A tyrosine on one of the target's helices lay at the heart of the binding site, between a largely nonpolar helical surface and the exposed edge of a β-strand. The target was cyclic pyranopterin monophosphate synthase from Armatimonadota, or possibly one domain of it.

Target sequence: MARLSHADSEGNPQMVDVSQKPATTRRAIAEAFVRLTDEHLKAMDSLPKGDALAVAKIAGISAAKKTYDLIPLCHPLPLTFVGVEIERTEGGLKITGEAKTDAPTGVEVEALMAVTVAALTIYDMVKAIGQEITIEGVRLVEKTGGKSDWKRNP

Starting minibinder, 63 residues: GDDDLDDFIEDFMERFFKYIDENDDEDYDDGEPIESVILTPDMTNDEVIQLMIDLLSRYVFNN

Here is the predicted structure of the unmutated complex.
Amino acid sequence: MARLSHADSEGNPQMVDVSQKPATTRRAIAEAFVRLTDEHLKAMDSLPKGDALAVAKIAGISAAKKTYDLIPLCHPLPLTFVGVEIERTEGGLKITGEAKTDAPTGVEVEALMAVTVAALTIYDMVKAIGQEITIEGVRLVEKTGGKSDWKRNP
Amino acid sequence: GDDDLDDFIEDFMERFFKYIDENDDEDYDDGEPIESVILTPDMTNDEVIQLMIDLLSRYVFNN
Repeated sequence: MARLSHADSEGNPQMVDVSQKPATTRRAIAEAFVRLTDEHLKAMDSLPKGDALAVAKIAGISAAKKTYDLIPLCHPLPLTFVGVEIERTEGGLKITGEAKTDAPTGVEVEALMAVTVAALTIYDMVKAIGQEITIEGVRLVEKTGGKSDWKRNP
Repeated sequence: GDDDLDDFIEDFMERFFKYIDENDDEDYDDGEPIESVILTPDMTNDEVIQLMIDLLSRYVFNN
């Protein structure tokens, strides 16, 4: 191990690329499902067109971007892409989040953060109805660009 | 309202980012699916945030 990997001759921290993982294009997809009652869904339909889902989508994208900014690390490699899609399904909403970066670490946390915050935003907007809301199936679906790629089987 | 939503999400994110920072080693492979989270109308925002952080922690870090 090179002495320069931790500190200079005066003990000051410094960055040294001796054992560092190579930067690659990293991509992750996560999903979540928000189970809602008919009353919740009707309340959302009473809002201005696209308002509730647009708010949740933006909140999720913003949360993913903030996750990257808080890594205390040294390489300024921001996300190259963040997307959130929300699809009405039977009994609820399906949320899909995707994040990409060029970095030595993956973006799984960013994708999970995106769908979780989107789900919590939906919860907060409709919780006044006073019925139970279920958030389920928060999970990674796919990741690529690390040591091994994988995709969750259907 | 809108002001409450912003505070709620920011509080969740701050507490989860702190958790991630304190648990710096990550293994985000294909961990087990997170169980359903049932949110009841009498839960406080603090309880909801903590429940979500706890479940994400088990999924992401297998704790």

The binder approached this tyrosine, Tyr123, with two helices and a short strand. All structures and effects on binding were computational predictions, and none was measured. Each variant was made by mutating the running best, initially the starting binder, and was compared with it.

## Variant 1: Ile38Asn and Met52Gln

Ile38, on the binder's strand, rested against target Glu132, while Met52, in its second helix, contacted target Leu120 and Ile135. When they became asparagine and glutamine, predicted affinity fell. Asn38 only grazed target Thr134, and Gln52 kept Leu120 but lost Ile135. A polar amide probably suited these aliphatic neighbours less well than methionine, although the effects of the two mutations could not be separated.

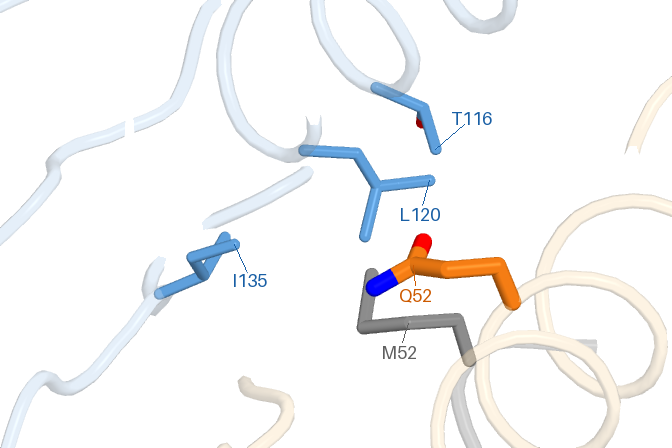
Met52Gln beside target Thr116, Leu120 and Ile135, with the old side chain in gray, the new one in orange and target residues in blue. Each close-up shows one of several predicted models, with close polar atoms joined by dashes; the discussion ignores those that don't recur across predictions.

## Variant 2: Phe17Thr

Threonine replaced Phe17 of the binder's first helix, which lay against target Thr67, Leu70 and Met113. Predicted affinity was essentially unchanged, and the mutation was not kept. The smaller side chain scarcely reached those residues, suggesting that an aromatic ring was dispensable here.

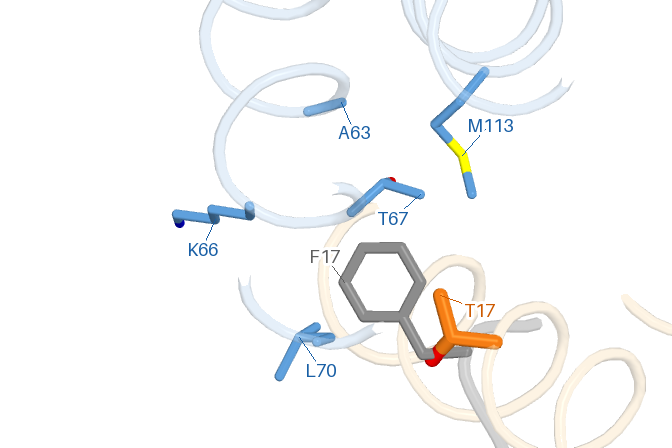
Phe17Thr with target Ala63, Lys66, Thr67, Leu70 and Met113.

## Variant 3: Asn63Ser

The binder's C-terminal Asn63, which had no persistent contact with the target, was changed to serine. The calculation showed no clear preference, so asparagine stayed. Serine likewise found no stable partner, which probably explained the indifference.

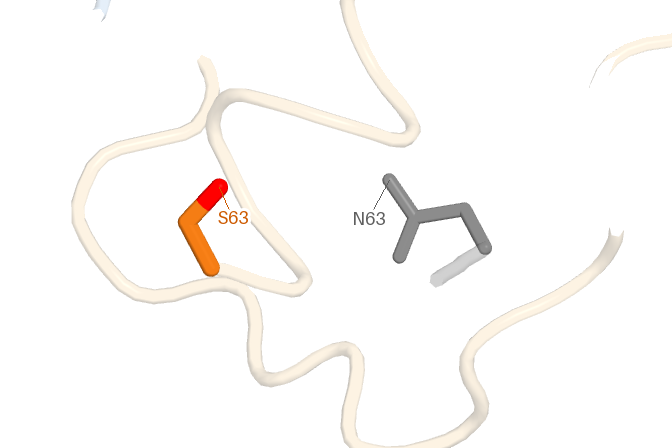
Asn63Ser, with the old binder superimposed on the new pose and no target residue near enough to draw.

## Variant 4: Leu39Asn and Met52Asn

Binder Leu39 contacted target Tyr123 and Ile135 and shared a backbone hydrogen bond with target Ile133. Both it and Met52, the neighbour of target Leu120 and Ile135, became asparagine. This variant was strongly disfavored by the calculation. It could not be placed reliably on the target, leaving its contacts unknown. Burying amides costs them their hydrogen bonds to water, so the pair may have disrupted the hydrophobic cluster around Ile135.

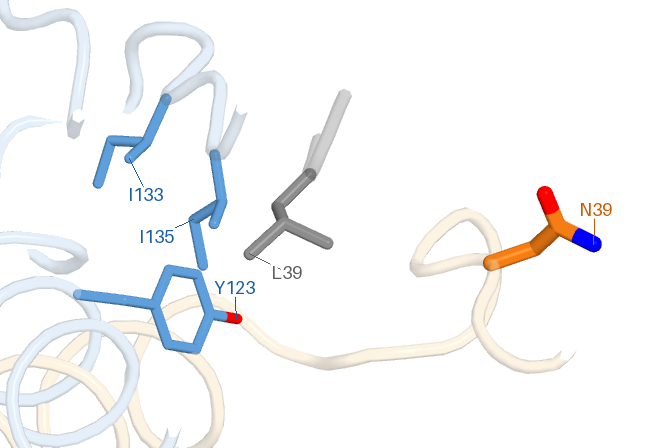
Leu39Asn with target Tyr123, Ile133 and Ile135, the variant being superimposed on the earlier design's pose.

## Variant 5: Ile38Thr

Binder Ile38, in contact with target Glu132, was replaced by threonine. Predicted affinity rose, and the variant became the running best. Thr38 retained Glu132 and added a hydrogen bond to target Thr134. Threonine has the β-branched shape that suits a strand, and its hydroxyl probably matched this polar face of the target better. Elsewhere, binder Met13 exchanged target Lys66 for Val117, and binder Asp21 reached target Pro72.

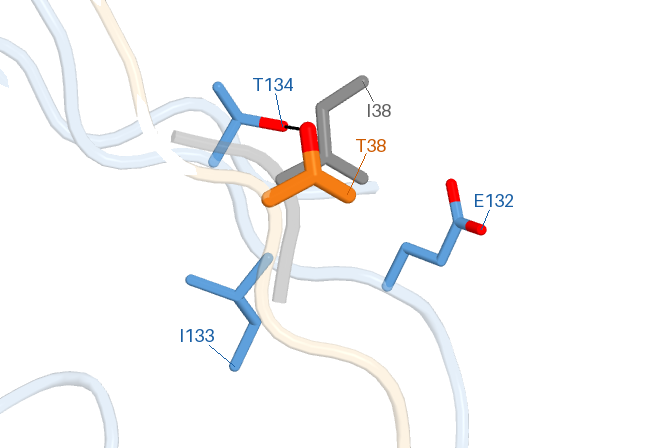
Ile38Thr with target Glu132, Ile133 and Thr134.

## Variant 6: Phe17Trp and Ile20Ala

In the running best, Phe17 touched target Thr67, Leu70, Ile71, Val109 and Met113, and binder Ile20 touched target Leu4. Changing them to tryptophan and alanine was predicted to weaken binding. Trp17 lost Val109 and Met113, Ala20 merely brushed Val109, and the binder shifted, breaking the hydrogen bond from its Asp21 to target Ser5. The bulkier ring, the loss of isoleucine packing or both could have been responsible.

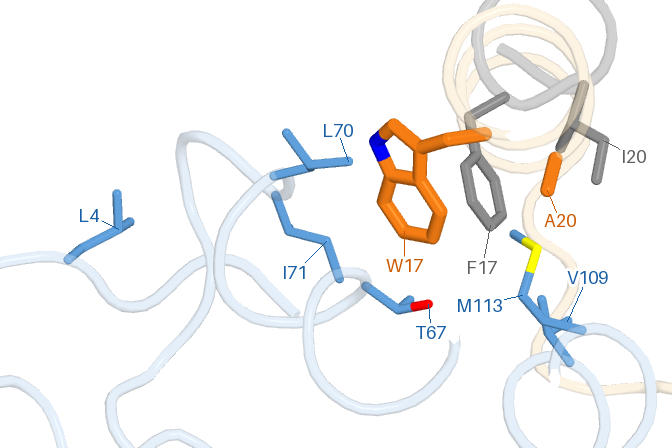
Phe17Trp and Ile20Ala with target Leu4, Thr67, Leu70, Ile71, Val109 and Met113.

## Variant 7: Leu5Val

Leu5, early in the binder's first helix, spanned target Thr121 and Asp124. With valine in its place, the design underperformed in silico. Val5 reached only Asp124, and farther along the binder, Ile20 and Asp21 lost their contacts with target Leu4, Ser5 and Pro72. Valine is shorter and less suited to helices than leucine, and either property may have loosened the fit.

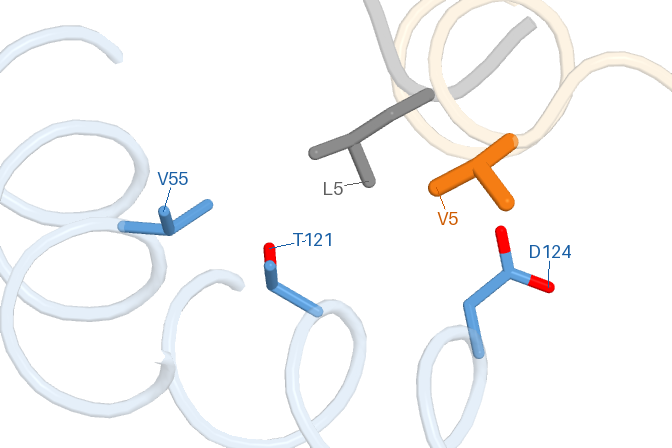
Leu5Val with target Val55, Thr121 and Asp124.

## Variant 8: Ser36Ala

This mutation removed the hydroxyl of Ser36, a binder strand residue lying against target Glu136. It was disfavored by the calculation. Ala36 still touched Glu136, and the only contact lost was between binder Ile9 and target Leu120. The local contacts did not explain the result.

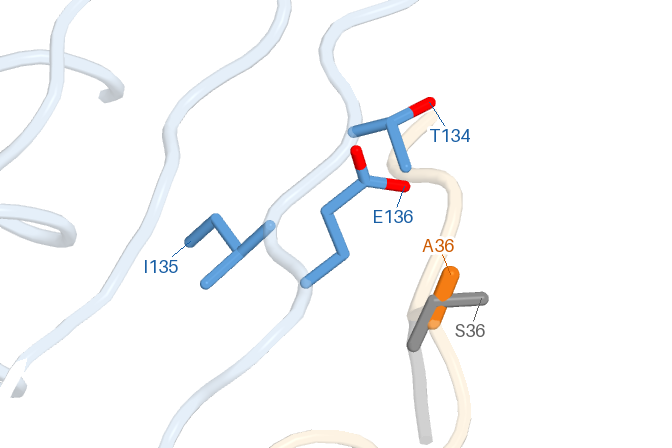
Ser36Ala with target Thr134, Ile135 and Glu136.

## Variant 9: Phe16Trp

Phe16, in the binder's first helix, sat on target Met113 and was enlarged to tryptophan. Predicted affinity fell. Trp16 kept Met113 without finding another partner, while binder Asp21 parted from target Pro72. The larger ring may have been harder to accommodate while offering nothing in return.

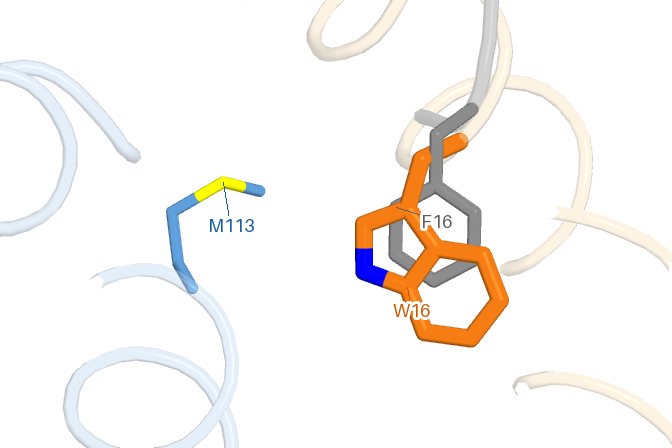
Phe16Trp with target Met113.

## Variant 10: Phe16His and Leu39Arg

Histidine replaced binder Phe16 over target Met113, and arginine replaced binder Leu39 beside target Tyr123, Ile133 and Ile135. Together they were predicted to weaken binding greatly, and no dependable model of the complex emerged. Both put polar groups into nonpolar surroundings. Burying the arginine's charge could have been especially costly, but neither mutation was tested alone.

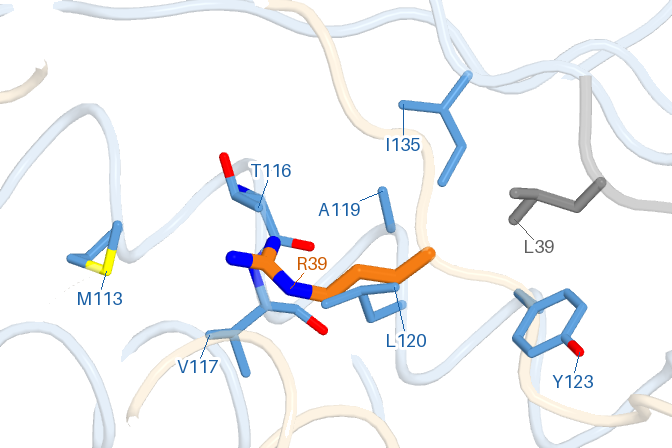
Leu39Arg, superimposed on the earlier design's pose, with target Met113, Thr116, Val117, Ala119, Leu120, Tyr123 and Ile135.

## Variant 11: Phe8Trp and Thr40Pro

Phe8 of the binder's first helix contacted target Leu120, Tyr123 and Asp124, and Thr40, just beyond the binder's strand, contacted target Glu132. With tryptophan and proline at these positions, predicted affinity fell sharply. The binder's position was too uncertain for contacts to be assigned. Tryptophan may have crowded the target helix, or proline may have distorted the backbone leaving the strand.

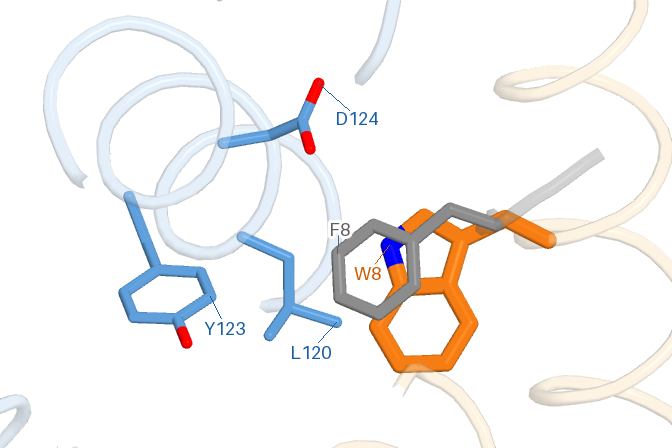
Phe8Trp with target Leu120, Tyr123 and Asp124.

## Variant 12: Glu10Asp and Met52Glu

Glu10, in the binder's first helix, only skimmed target Lys66 and was shortened to aspartate. Binder Met52, against target Leu120 and Ile135, became glutamate. The variant underperformed in silico by a wide margin. Asp10 formed a salt bridge with Lys66, whereas Glu52 kept Leu120 and lost Ile135. The cost of a carboxylate among hydrophobic residues probably outweighed any benefit of the salt bridge, consistent with the earlier variants that made position 52 polar.

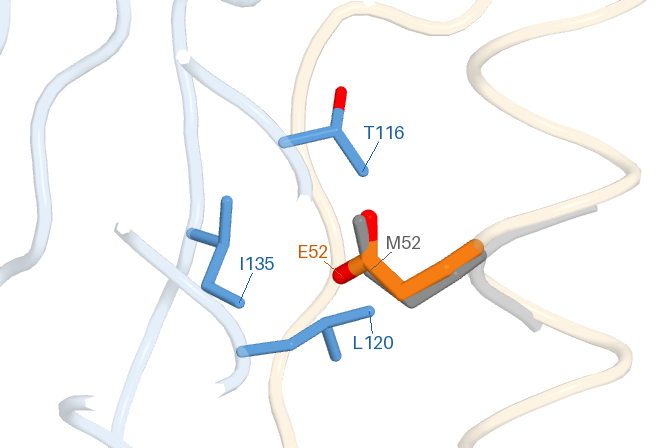
Met52Glu with target Thr116, Leu120 and Ile135.

## Variant 13: Glu26Tyr and Val37Tyr

Tyrosines replaced binder Glu26, a loop residue with no lasting target contact, and binder Val37, whose backbone hydrogen-bonded to that of target Ile135. The pair was disfavored by the calculation. Tyr26 reached target Leu73 and Tyr37 preserved the backbone bond, but contacts shifted elsewhere, with binder Met13 trading target Leu70 and Val117 for Lys66. These mixed changes pointed to no clear cause.

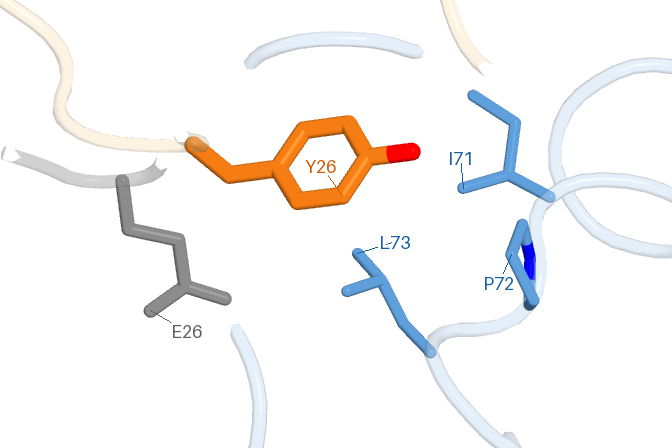
Glu26Tyr with target Ile71, Pro72 and Leu73, the old binder being superimposed on the new pose.

## Variant 14: Ser36Pro

Binder Ser36, next to target Glu136, was changed to proline. The mutation was predicted to weaken binding. Pro36 kept the Glu136 contact, while the binder's first helix gained target Lys66 but lost Leu4, Leu70 and Val109. Proline generally fits strands poorly, but since alanine was also disfavored, serine's polarity or backbone preferences may have mattered.

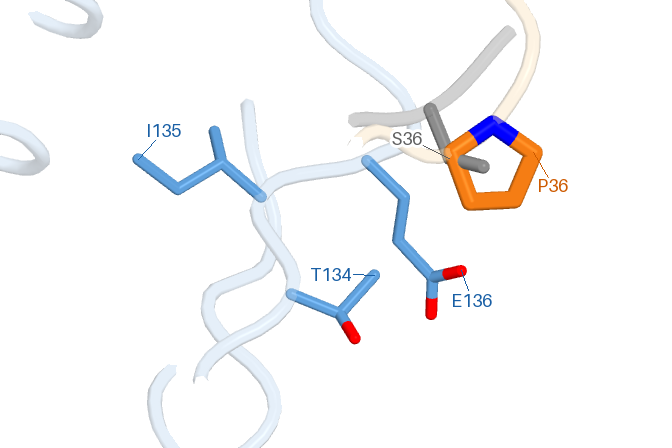
Ser36Pro with target Thr134, Ile135 and Glu136.

## Variant 15: Tyr59Ala and Asn63Gln

Tyr59, in the binder's second helix, lay against target Leu112, Arg139 and Leu140 and hydrogen-bonded to the Leu140 backbone. It was changed to alanine, and the binder's unengaged Asn63 to glutamine. The variant outperformed the running best in silico and replaced it.

Ala59 contacted target Leu112 and Val138, and Gln63 reached target Glu108 and Leu140. Binder Leu55 and Leu56 gained target Ile135 and Leu112, respectively, although the first helix lost some packing. Removing the ring may have let the second helix settle closer while the longer glutamine took over at Leu140, but neither mutation could be credited individually.

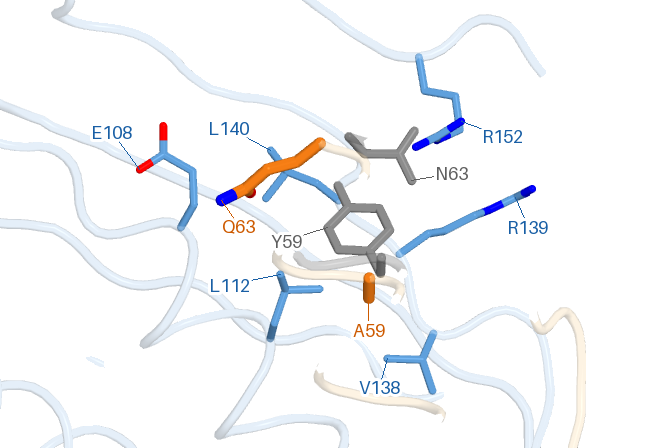
Tyr59Ala and Asn63Gln with target Glu108, Leu112, Val138, Arg139, Leu140 and Arg152.

## Variant 16: Phe17Met and Pro41Gly

Binder Phe17, touching target Thr67, Leu70 and Met113, became methionine, and binder loop residue Pro41, touching target Gly130 and Gln131, became glycine. Predicted affinity held about level, and the running best was retained. Met17 contacted target Leu70 and Ile71, and Gly41 made only glancing contact with target Tyr123 and Lys127. A new backbone hydrogen bond from binder Thr40 to Tyr123 may have offset the lost packing.

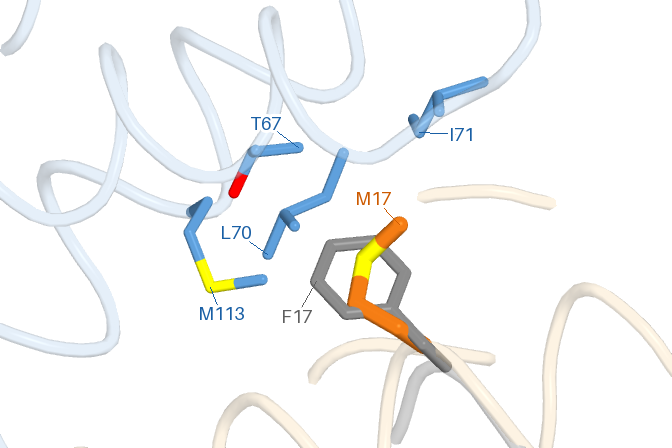
Phe17Met with target Thr67, Leu70, Ile71 and Met113.

## The final design and the target's preferences

The best design overall was variant 15, which carried Ile38Thr, Tyr59Ala and Asn63Gln. It far outperformed the starting binder in silico, and its interface was predicted with confidence.

Final sequence: GDDDLDDFIEDFMERFFKYIDENDDEDYDDGEPIESVTLTPDMTNDEVIQLMIDLLSRAVFNQ

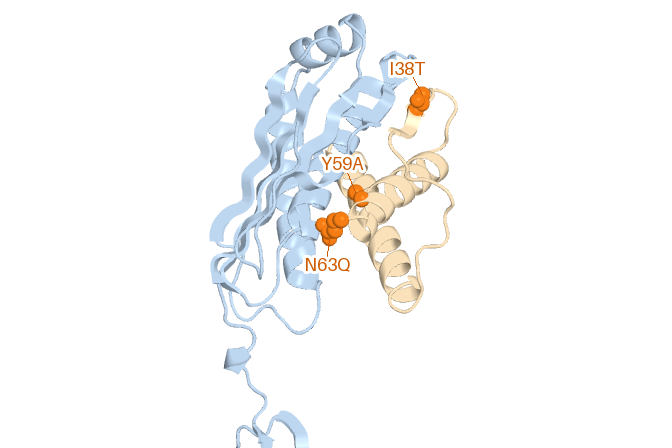
The whole final complex, with the target in pale blue, the binder in pale orange and side chains that differ from the start as orange spheres.

The predictions favored a binder that paired with the target's strand and covered the adjoining hydrophobic surface. Binder Glu35, Val37 and Leu39 made backbone hydrogen bonds to target Gly137, Ile135 and Ile133. On the polar face of this pairing, small hydroxyl-bearing residues were preferred, namely serine at binder position 36 and threonine at 38. On the nonpolar face, binder Leu39, Val48, Met52 and Leu55 gathered around target Tyr123 and Ile135.

The binder's first helix laid Leu5, Phe8, Ile9, Phe12, Met13 and Phe16 along the target helix from Met113 to Asp124. The calculation preferred leucine to valine at position 5 and phenylalanine to tryptophan at 16, whereas 17 tolerated smaller side chains. Near the binder's C-terminus, it favored a small residue at 59 combined with glutamine at 63.

The changes to avoid, judged partly from paired mutations, were polar or charged residues at binder positions 39 and 52, tryptophans in the first helix, and prolines in or beside the strand. Every variant with one of these was predicted to weaken binding.